Biochemist: The target is a DUF2007 domain-containing protein from Runella: MEFIEIYSGTWIQCQMAKKLLESVKIKAILKDPNMGSSSTFCRPRGNIKLLVLDSDYESATNIVTKL

The starting antibody Fv, numbered sequentially along each chain, is: VH: QVQLQESGPGLVKPSETLSLTCTVSGGSSKFYFDSWVRQPPGKGLEWIGYILVGGLAFYNPSLKSRLTISVDMSKSQFSLTLSSATAADTAVYYCARLYDDEDGLISEYWGQGTLVTVSS VL: DIVMTQSPLSLPVTPGEPASISCRSSQSLVDSDLDNFLAWYLQKPGQSPQLLIYLASIRASGVPDRFSGSGSGTDFTLKISRVEAEDVGVYYCMQQIGDRLTFGQGTRLEIK

The two are predicted to dock like this:
């Protein structure tokens, strides 16, 4: 059982998706794959990842694709 | 250039319901959080709650039992009701929208604020 | 409940000089895979608040680069490298971890 990526977007997009998933009791976490990258704003805009447990993949994907 | 404007009665009697509406114009973002914040006269800011597109809302626990935030997408509005008003609810009420701008940076725009006085 | 404590509460500054404002939270603001859920706001006299910094260190759209944020965990700092007259107002930190938001009590920045 592991967390897998189901969505990618800006911080706002990923936060909305996470809140929607949590409202139906699906655990979700955000990852910034560019954490520690040098930039004018300390990290790149966009490309935030949203991950769920592989057991939740199908139900989570159905919710997120409607975004 | 998103613009927000609060509207509603400036005077509310104790025990009655405080109601405000925020009208949003401009902008084309499909992804945003809409918030209500208040500020009692001479005091600091207090978060009331926020709502996502689609109607999922999150509330300050101290207000939750009296509080409803809702959206009307057809009018580009989101609203606040706070039942059983008391003098402690006297404050300037602000609405705000947090979203990605055209350059992919986070922006947040606020209304001007409207004073609501709870008094006999 | 996460308590946000700012210091100083009043900060007189000479124009052109730096300013520094501290914010401490009663609990860690680190999400598991993101840095700190800490924002800074400015409320200029007679105006609505405006967002300056989010995620502790990222400037919001349109914010001048003389504003910078730093810190992690429970201790955070907003710095203004060269204070200008338009920077006068009350600065608030705010946390957004979980479903709650809480503001600090505010720091009033004034020109000496």

Structural biologist: Every structure and binding outcome here comes from prediction rather than measurement.

Biochemist: VL I58, in CDR-L2, only grazes target F41 and R43. Does VL I58F improve or worsen binding?

Structural biologist: It improves predicted binding and becomes the current lead. The phenylalanine packs against target T40 and R45, and VH L105 picks up target C42. The larger ring probably reaches loop surface that isoleucine cannot.

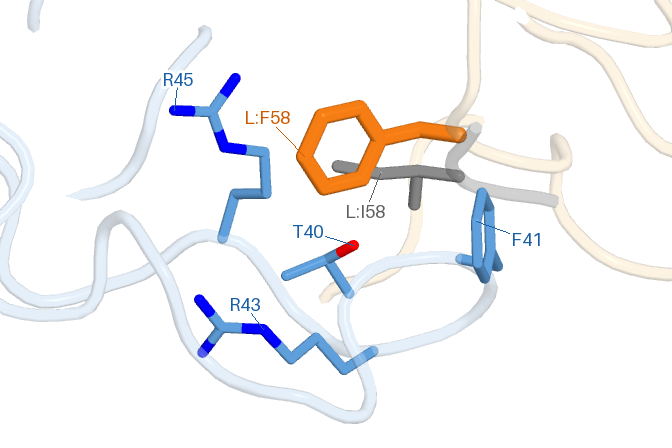
VL I58F beside target T40, F41, R43 and R45, with the old side chain gray, the new one orange and target residues blue. Dashes in these pictures mark polar contacts in a single prediction; some don't hold up in repeat predictions, and the text doesn't count them.

Biochemist: In CDR-H3, VH E102 has no steady contact and VH L105 rests on target C42, R43 and P44. VL D99 forms a salt bridge with target K19. Does VH E102P/L105Y with VL D99N weaken the interaction?

Structural biologist: Yes, the modelled interaction weakens. The proline makes no stable contact, the tyrosine keeps only C42, and the asparagine merely brushes K19. Losing the charge pair may matter, though no edit is isolated.

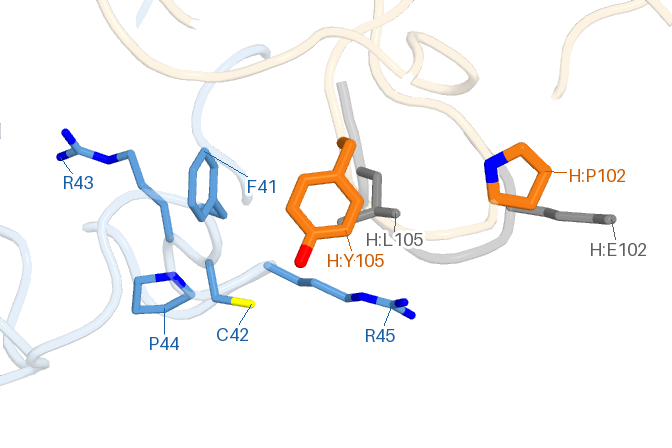
VH L105Y/E102P near target C42, R43 and P44.

Biochemist: In CDR-H2, VH L52 packs against target M16 and L20, and VH F58 against target K19. VL F37 meets target W11. Is VH L52I/F58Y with VL F37M likely to hurt?

Structural biologist: No, predicted binding stays about the same, so the current lead stands. The isoleucine keeps only L20, the tyrosine stays on K19, and the methionine lets go of W11. Those lost contacts seem either minor or compensated.

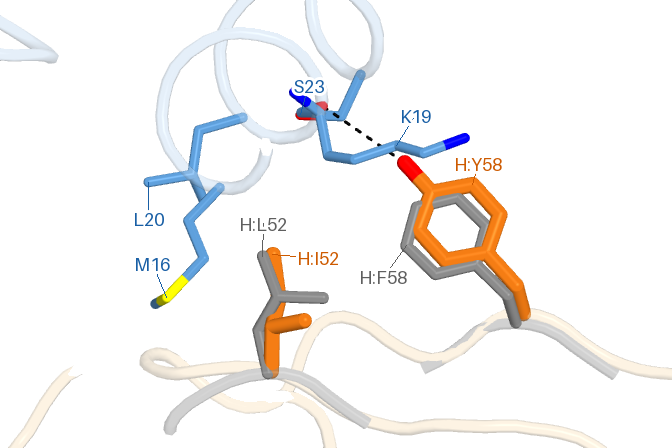
VH L52I/F58Y near target M16, K19 and L20.

Biochemist: From those same residues and contacts, is VH L52I/F58W with VL F37M better or worse?

Structural biologist: Better, by prediction, and all three edits enter the current lead. VH I52 holds target M16 and L20, and VH W58 lies on target K19, although VL M37 and VH V53 lose their contacts. Only tryptophan in place of tyrosine separates this from the previous variant. Its broader ring may cover the lysine's hydrocarbon stem better.

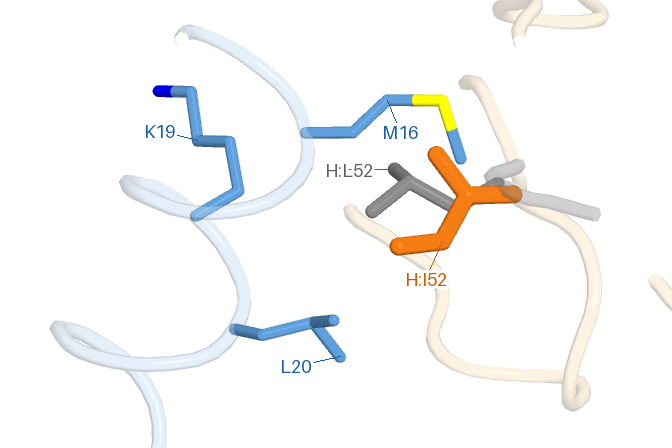
VH L52I beside target M16, K19 and L20.

Biochemist: In the current lead, VH Y99 grazes target I12, VH D103 has no steady partner, and VH L105 just reaches target R43. Does VH Y99T/D103S/L105Y loosen the interaction?

Structural biologist: No, it is predicted to tighten, making this the current lead. The tyrosine packs against target R43 and P44, while the threonine skims I12 and the serine P44. VL S57 gains target F41, but VH D100 loses a hydrogen bond to I12's backbone and VH I106 leaves target W11. Better loop packing may help, but L105Y also appears in a weaker variant, so it cannot take sole credit.

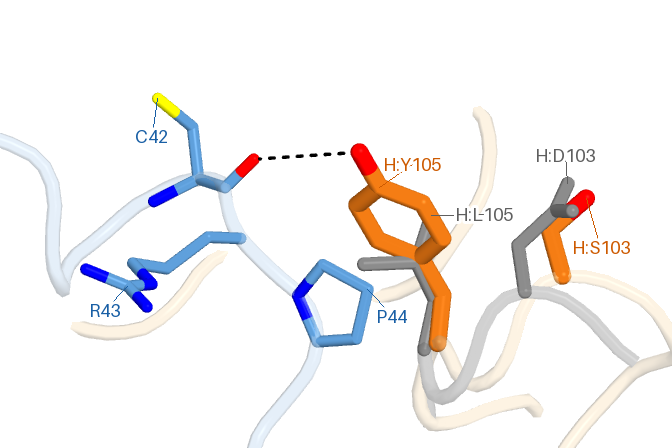
VH L105Y/D103S near target C42, R43 and P44.

Biochemist: With VH Y105 on target R43 and P44, would VH Y105V alone hurt?

Structural biologist: No, computed binding is about level, and the current lead stays. Valine keeps P44 without R43, suggesting that the ring is dispensable.

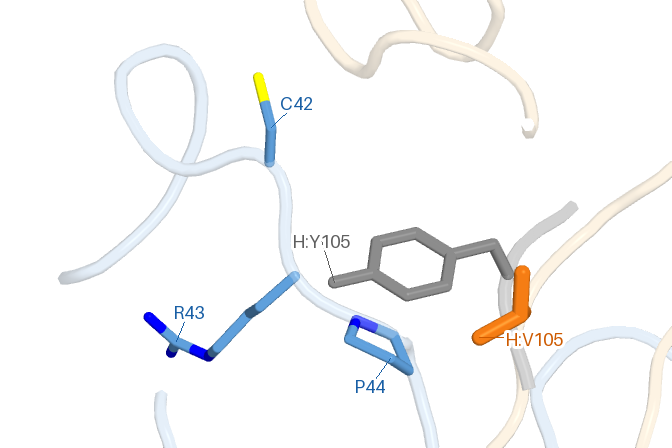
VH Y105V beside target C42, R43 and P44.

Biochemist: VH F31, in CDR-H1, packs against target Q13, M16 and L67. VH D100 hydrogen-bonds to target T10 and touches I12, while VH G104 skims target P44 and R45. Which way does VH F31M/D100H/G104E move binding?

Structural biologist: Sharply down in the prediction, so it is dropped. The methionine and histidine keep the old partners, the histidine adds a bond to I12's backbone, and the glutamate makes only glancing contacts. VL F58 loses target T40, but other contacts appear, so the contacts don't explain so large a fall.

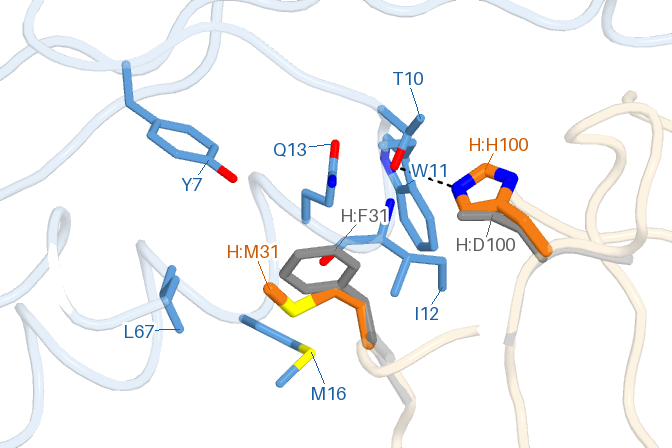
VH F31M/D100H near target T10, I12, Q13, M16 and L67.

Biochemist: VH Y105 lies on target R43 and P44, VL D31 brushes target K18, and VL S57 meets target F41. Does VH Y105R with VL D31E/S57G weaken the interaction?

Structural biologist: No, the modelled interaction is essentially unaffected, and the current lead remains. The arginine keeps P44 and the glycine hardly reaches F41. The glutamate forms a salt bridge with K18 but sits near the like-charged target E22, while VL S32 and D33 lose their bonds to K18. It looks like an exchange of partners without net gain.

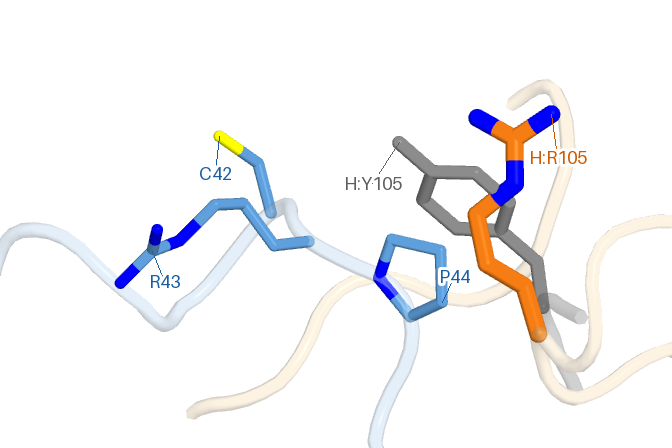
VH Y105R beside target C42, R43 and P44.

Biochemist: VH Y50 hydrogen-bonds to target K19. VL D33, in CDR-L1, pairs with target K18, packs against I29 and L30, and bonds to L30's backbone. Framework residue VL Y54 rests on target R45. Is VH Y50R with VL D33K/Y54K likely to hurt?

Structural biologist: Yes, predicted binding suffers badly, so it is set aside. The pose shifts: VH R50 sits near K19, VL K33 moves to target W11 and D32, and VL K54 has no stable contact. Adding positive charge opposite lysines and arginine probably causes repulsion, on top of the lost bonds.

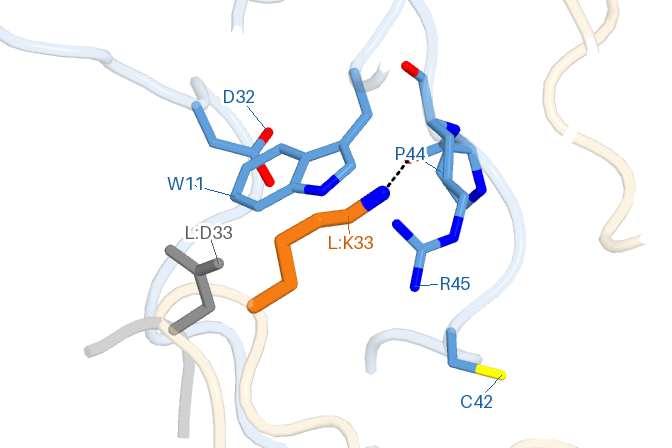
VL D33K near target W11 and D32, with the old binder laid onto the new pose.

Biochemist: VH F33 packs against target Q15, M16 and K19, VH Y50 bonds to K19, and VL S57 touches target F41. Does VH F33L/Y50F with VL S57T improve or worsen things?

Structural biologist: It worsens predicted binding greatly and is not kept. The leucine trades Q15 for target I12, the threonine only skims target T40 and F41, and VH F50 touches K19 without the hydroxyl needed to bond. That hydroxyl and the ring at VH 33 could both matter.

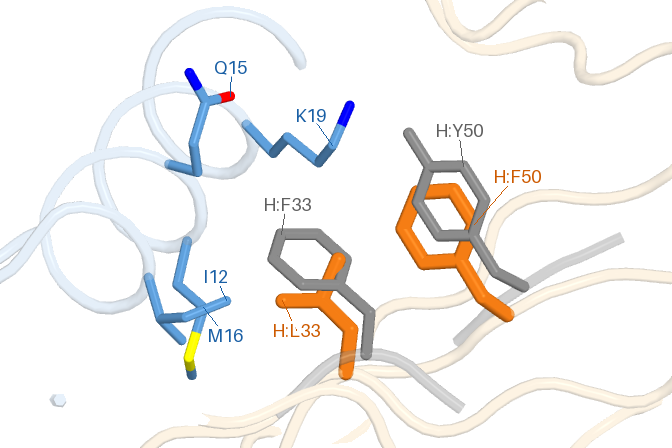
VH F33L/Y50F near target I12, Q15, M16 and K19.

Biochemist: VH Y32 grazes target I12 and M16, next to VH F33 on the helix, and VL D35 grazes target W11 and M35. Does VH Y32S/F33R with VL D35N weaken binding?

Structural biologist: Yes, in the model, so the current lead holds. The serine and arginine barely reach M16, and the asparagine only brushes W11. VL S57 and F58 also lose target F41. Arginine likely makes a poor substitute for a ring packed between methionine and lysine.

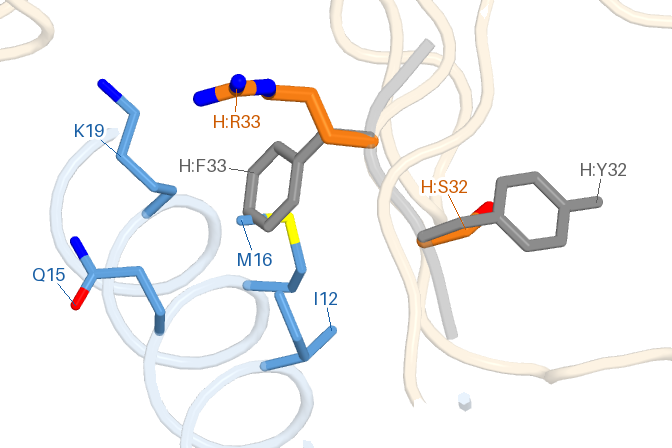
VH F33R/Y32S near target I12, Q15, M16 and K19.

Biochemist: VH F31 and F33 both cover target M16 and nearby residues, and VL S32 hydrogen-bonds to target K18. Would VH F31V/F33Q with VL S32R hurt?

Structural biologist: Yes, it is expected to, and it goes no further. The valine loses target L67, the glutamine keeps only M16, and the arginine finds no steady partner. Reduced helix coverage and the missing K18 bond are plausible causes.

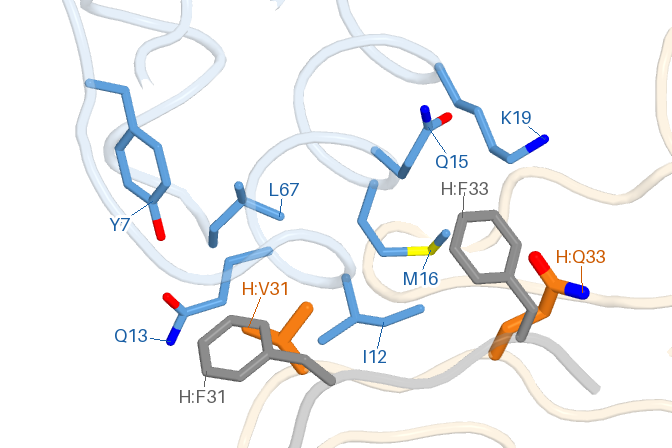
VH F31V/F33Q near target Q13, Q15, M16, K19 and L67.

Biochemist: VH L56 packs against target L20 and S23, VH G104 skims target P44 and R45, and VL R59 skims target F41 and C42. Is VH L56P/G104F with VL R59Q better or worse?

Structural biologist: Neither; the prediction looks neutral, leaving the current lead in place. The phenylalanine packs against target T10 and the glutamine against F41 and C42, with backbone hydrogen bonds to R45 and F41 respectively. However, the proline eases off the helix, VH Y50 loses its bond to target K19, and VL F58 loses target T40 and F41. Gains and losses may cancel.

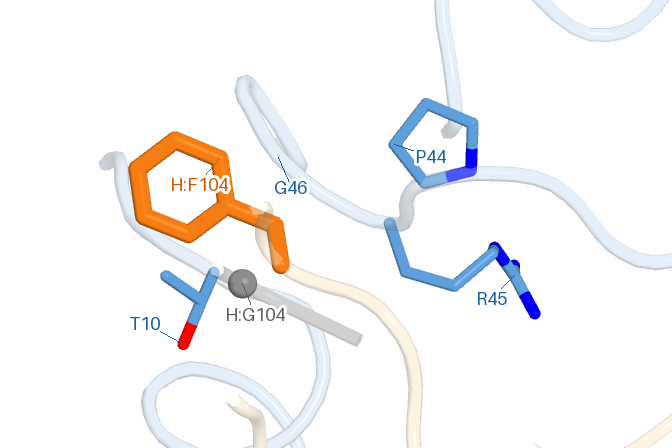
VH G104F beside target T10, P44 and R45.

Biochemist: VH F31 touches target Q13, M16 and L67, VL S32 bonds to target K18, and VL L55 rests on target W11. Does VH F31I with VL S32V/L55Y loosen the interaction?

Structural biologist: Yes, the computed interaction is weaker, and the variant is dropped. The isoleucine swaps L67 for target I12, the valine loses K18, and the tyrosine spreads over target W11, D32 and M35. The pose shifts and VH D100 loses its bond to target T10, perhaps because the bulkier tyrosine displaces the binder.

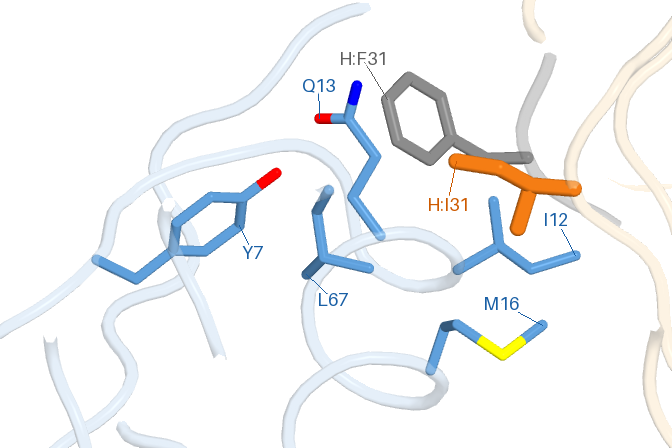
VH F31I beside target I12, Q13, M16 and L67.

Biochemist: VH F33 covers target Q15, M16 and K19, VH Y105 meets target R43 and P44, and VH I106 meets target I12. Is VH F33L/Y105N/I106L likely to hurt?

Structural biologist: Yes, predicted binding falls. VH L33 has no steady contact, N105 keeps only P44, and L106 adds target W11. Since VH 105 tolerates other changes, losing the ring at VH 33 is the likelier cause, though it is not isolated.

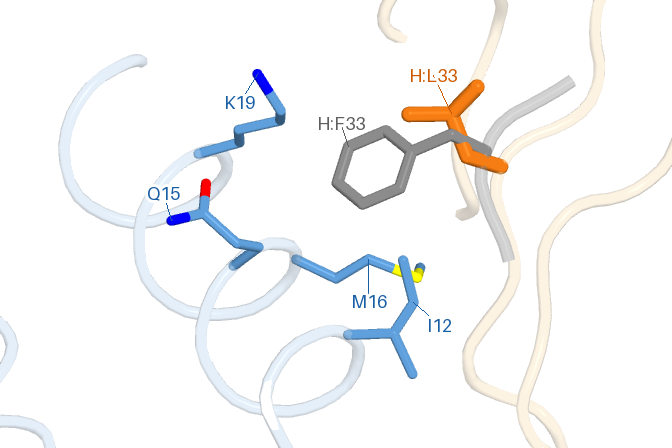
VH F33L beside target I12, Q15, M16 and K19.

Biochemist: Which design is best overall?

Structural biologist: The current lead, carrying VH L52I/F58W/Y99T/D103S/L105Y and VL F37M/I58F. It is predicted to bind far better than the start, with moderate confidence in the interface. Its sequence is: VH: QVQLQESGPGLVKPSETLSLTCTVSGGSSKFYFDSWVRQPPGKGLEWIGYIIVGGLAWYNPSLKSRLTISVDMSKSQFSLTLSSATAADTAVYYCARLTDDESGYISEYWGQGTLVTVSS VL: DIVMTQSPLSLPVTPGEPASISCRSSQSLVDSDLDNMLAWYLQKPGQSPQLLIYLASFRASGVPDRFSGSGSGTDFTLKISRVEAEDVGVYYCMQQIGDRLTFGQGTRLEIK

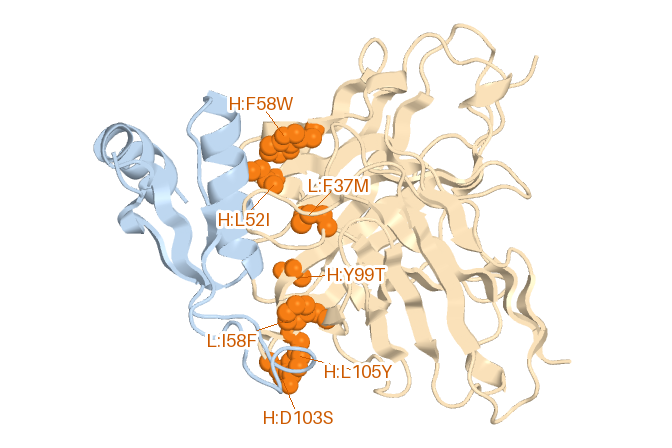
The whole final complex, with the target pale blue, the binder pale orange and side chains that differ from the start as orange spheres.

Biochemist: What does this target want from a binder?

Structural biologist: The predictions favor hydrophobic cover along the helix from target I12 to S23: phenylalanines at VH 31 and 33, tryptophan at VH 58, and aliphatic side chains at VH 52, 56, 98 and 106. Every variant replacing either phenylalanine fares worse, although always with other edits.

They also favor polar or acidic partners, with VL S32 and D33 at target K18, VH Y50 at target K19, and VH D100 at target T10. The loop from target T40 to R45 suits an aromatic ring at VL 58, while VH 105 is more permissive. They argue against adding positive charge opposite K18, K19 or R45, or giving up helix packing for new contacts elsewhere.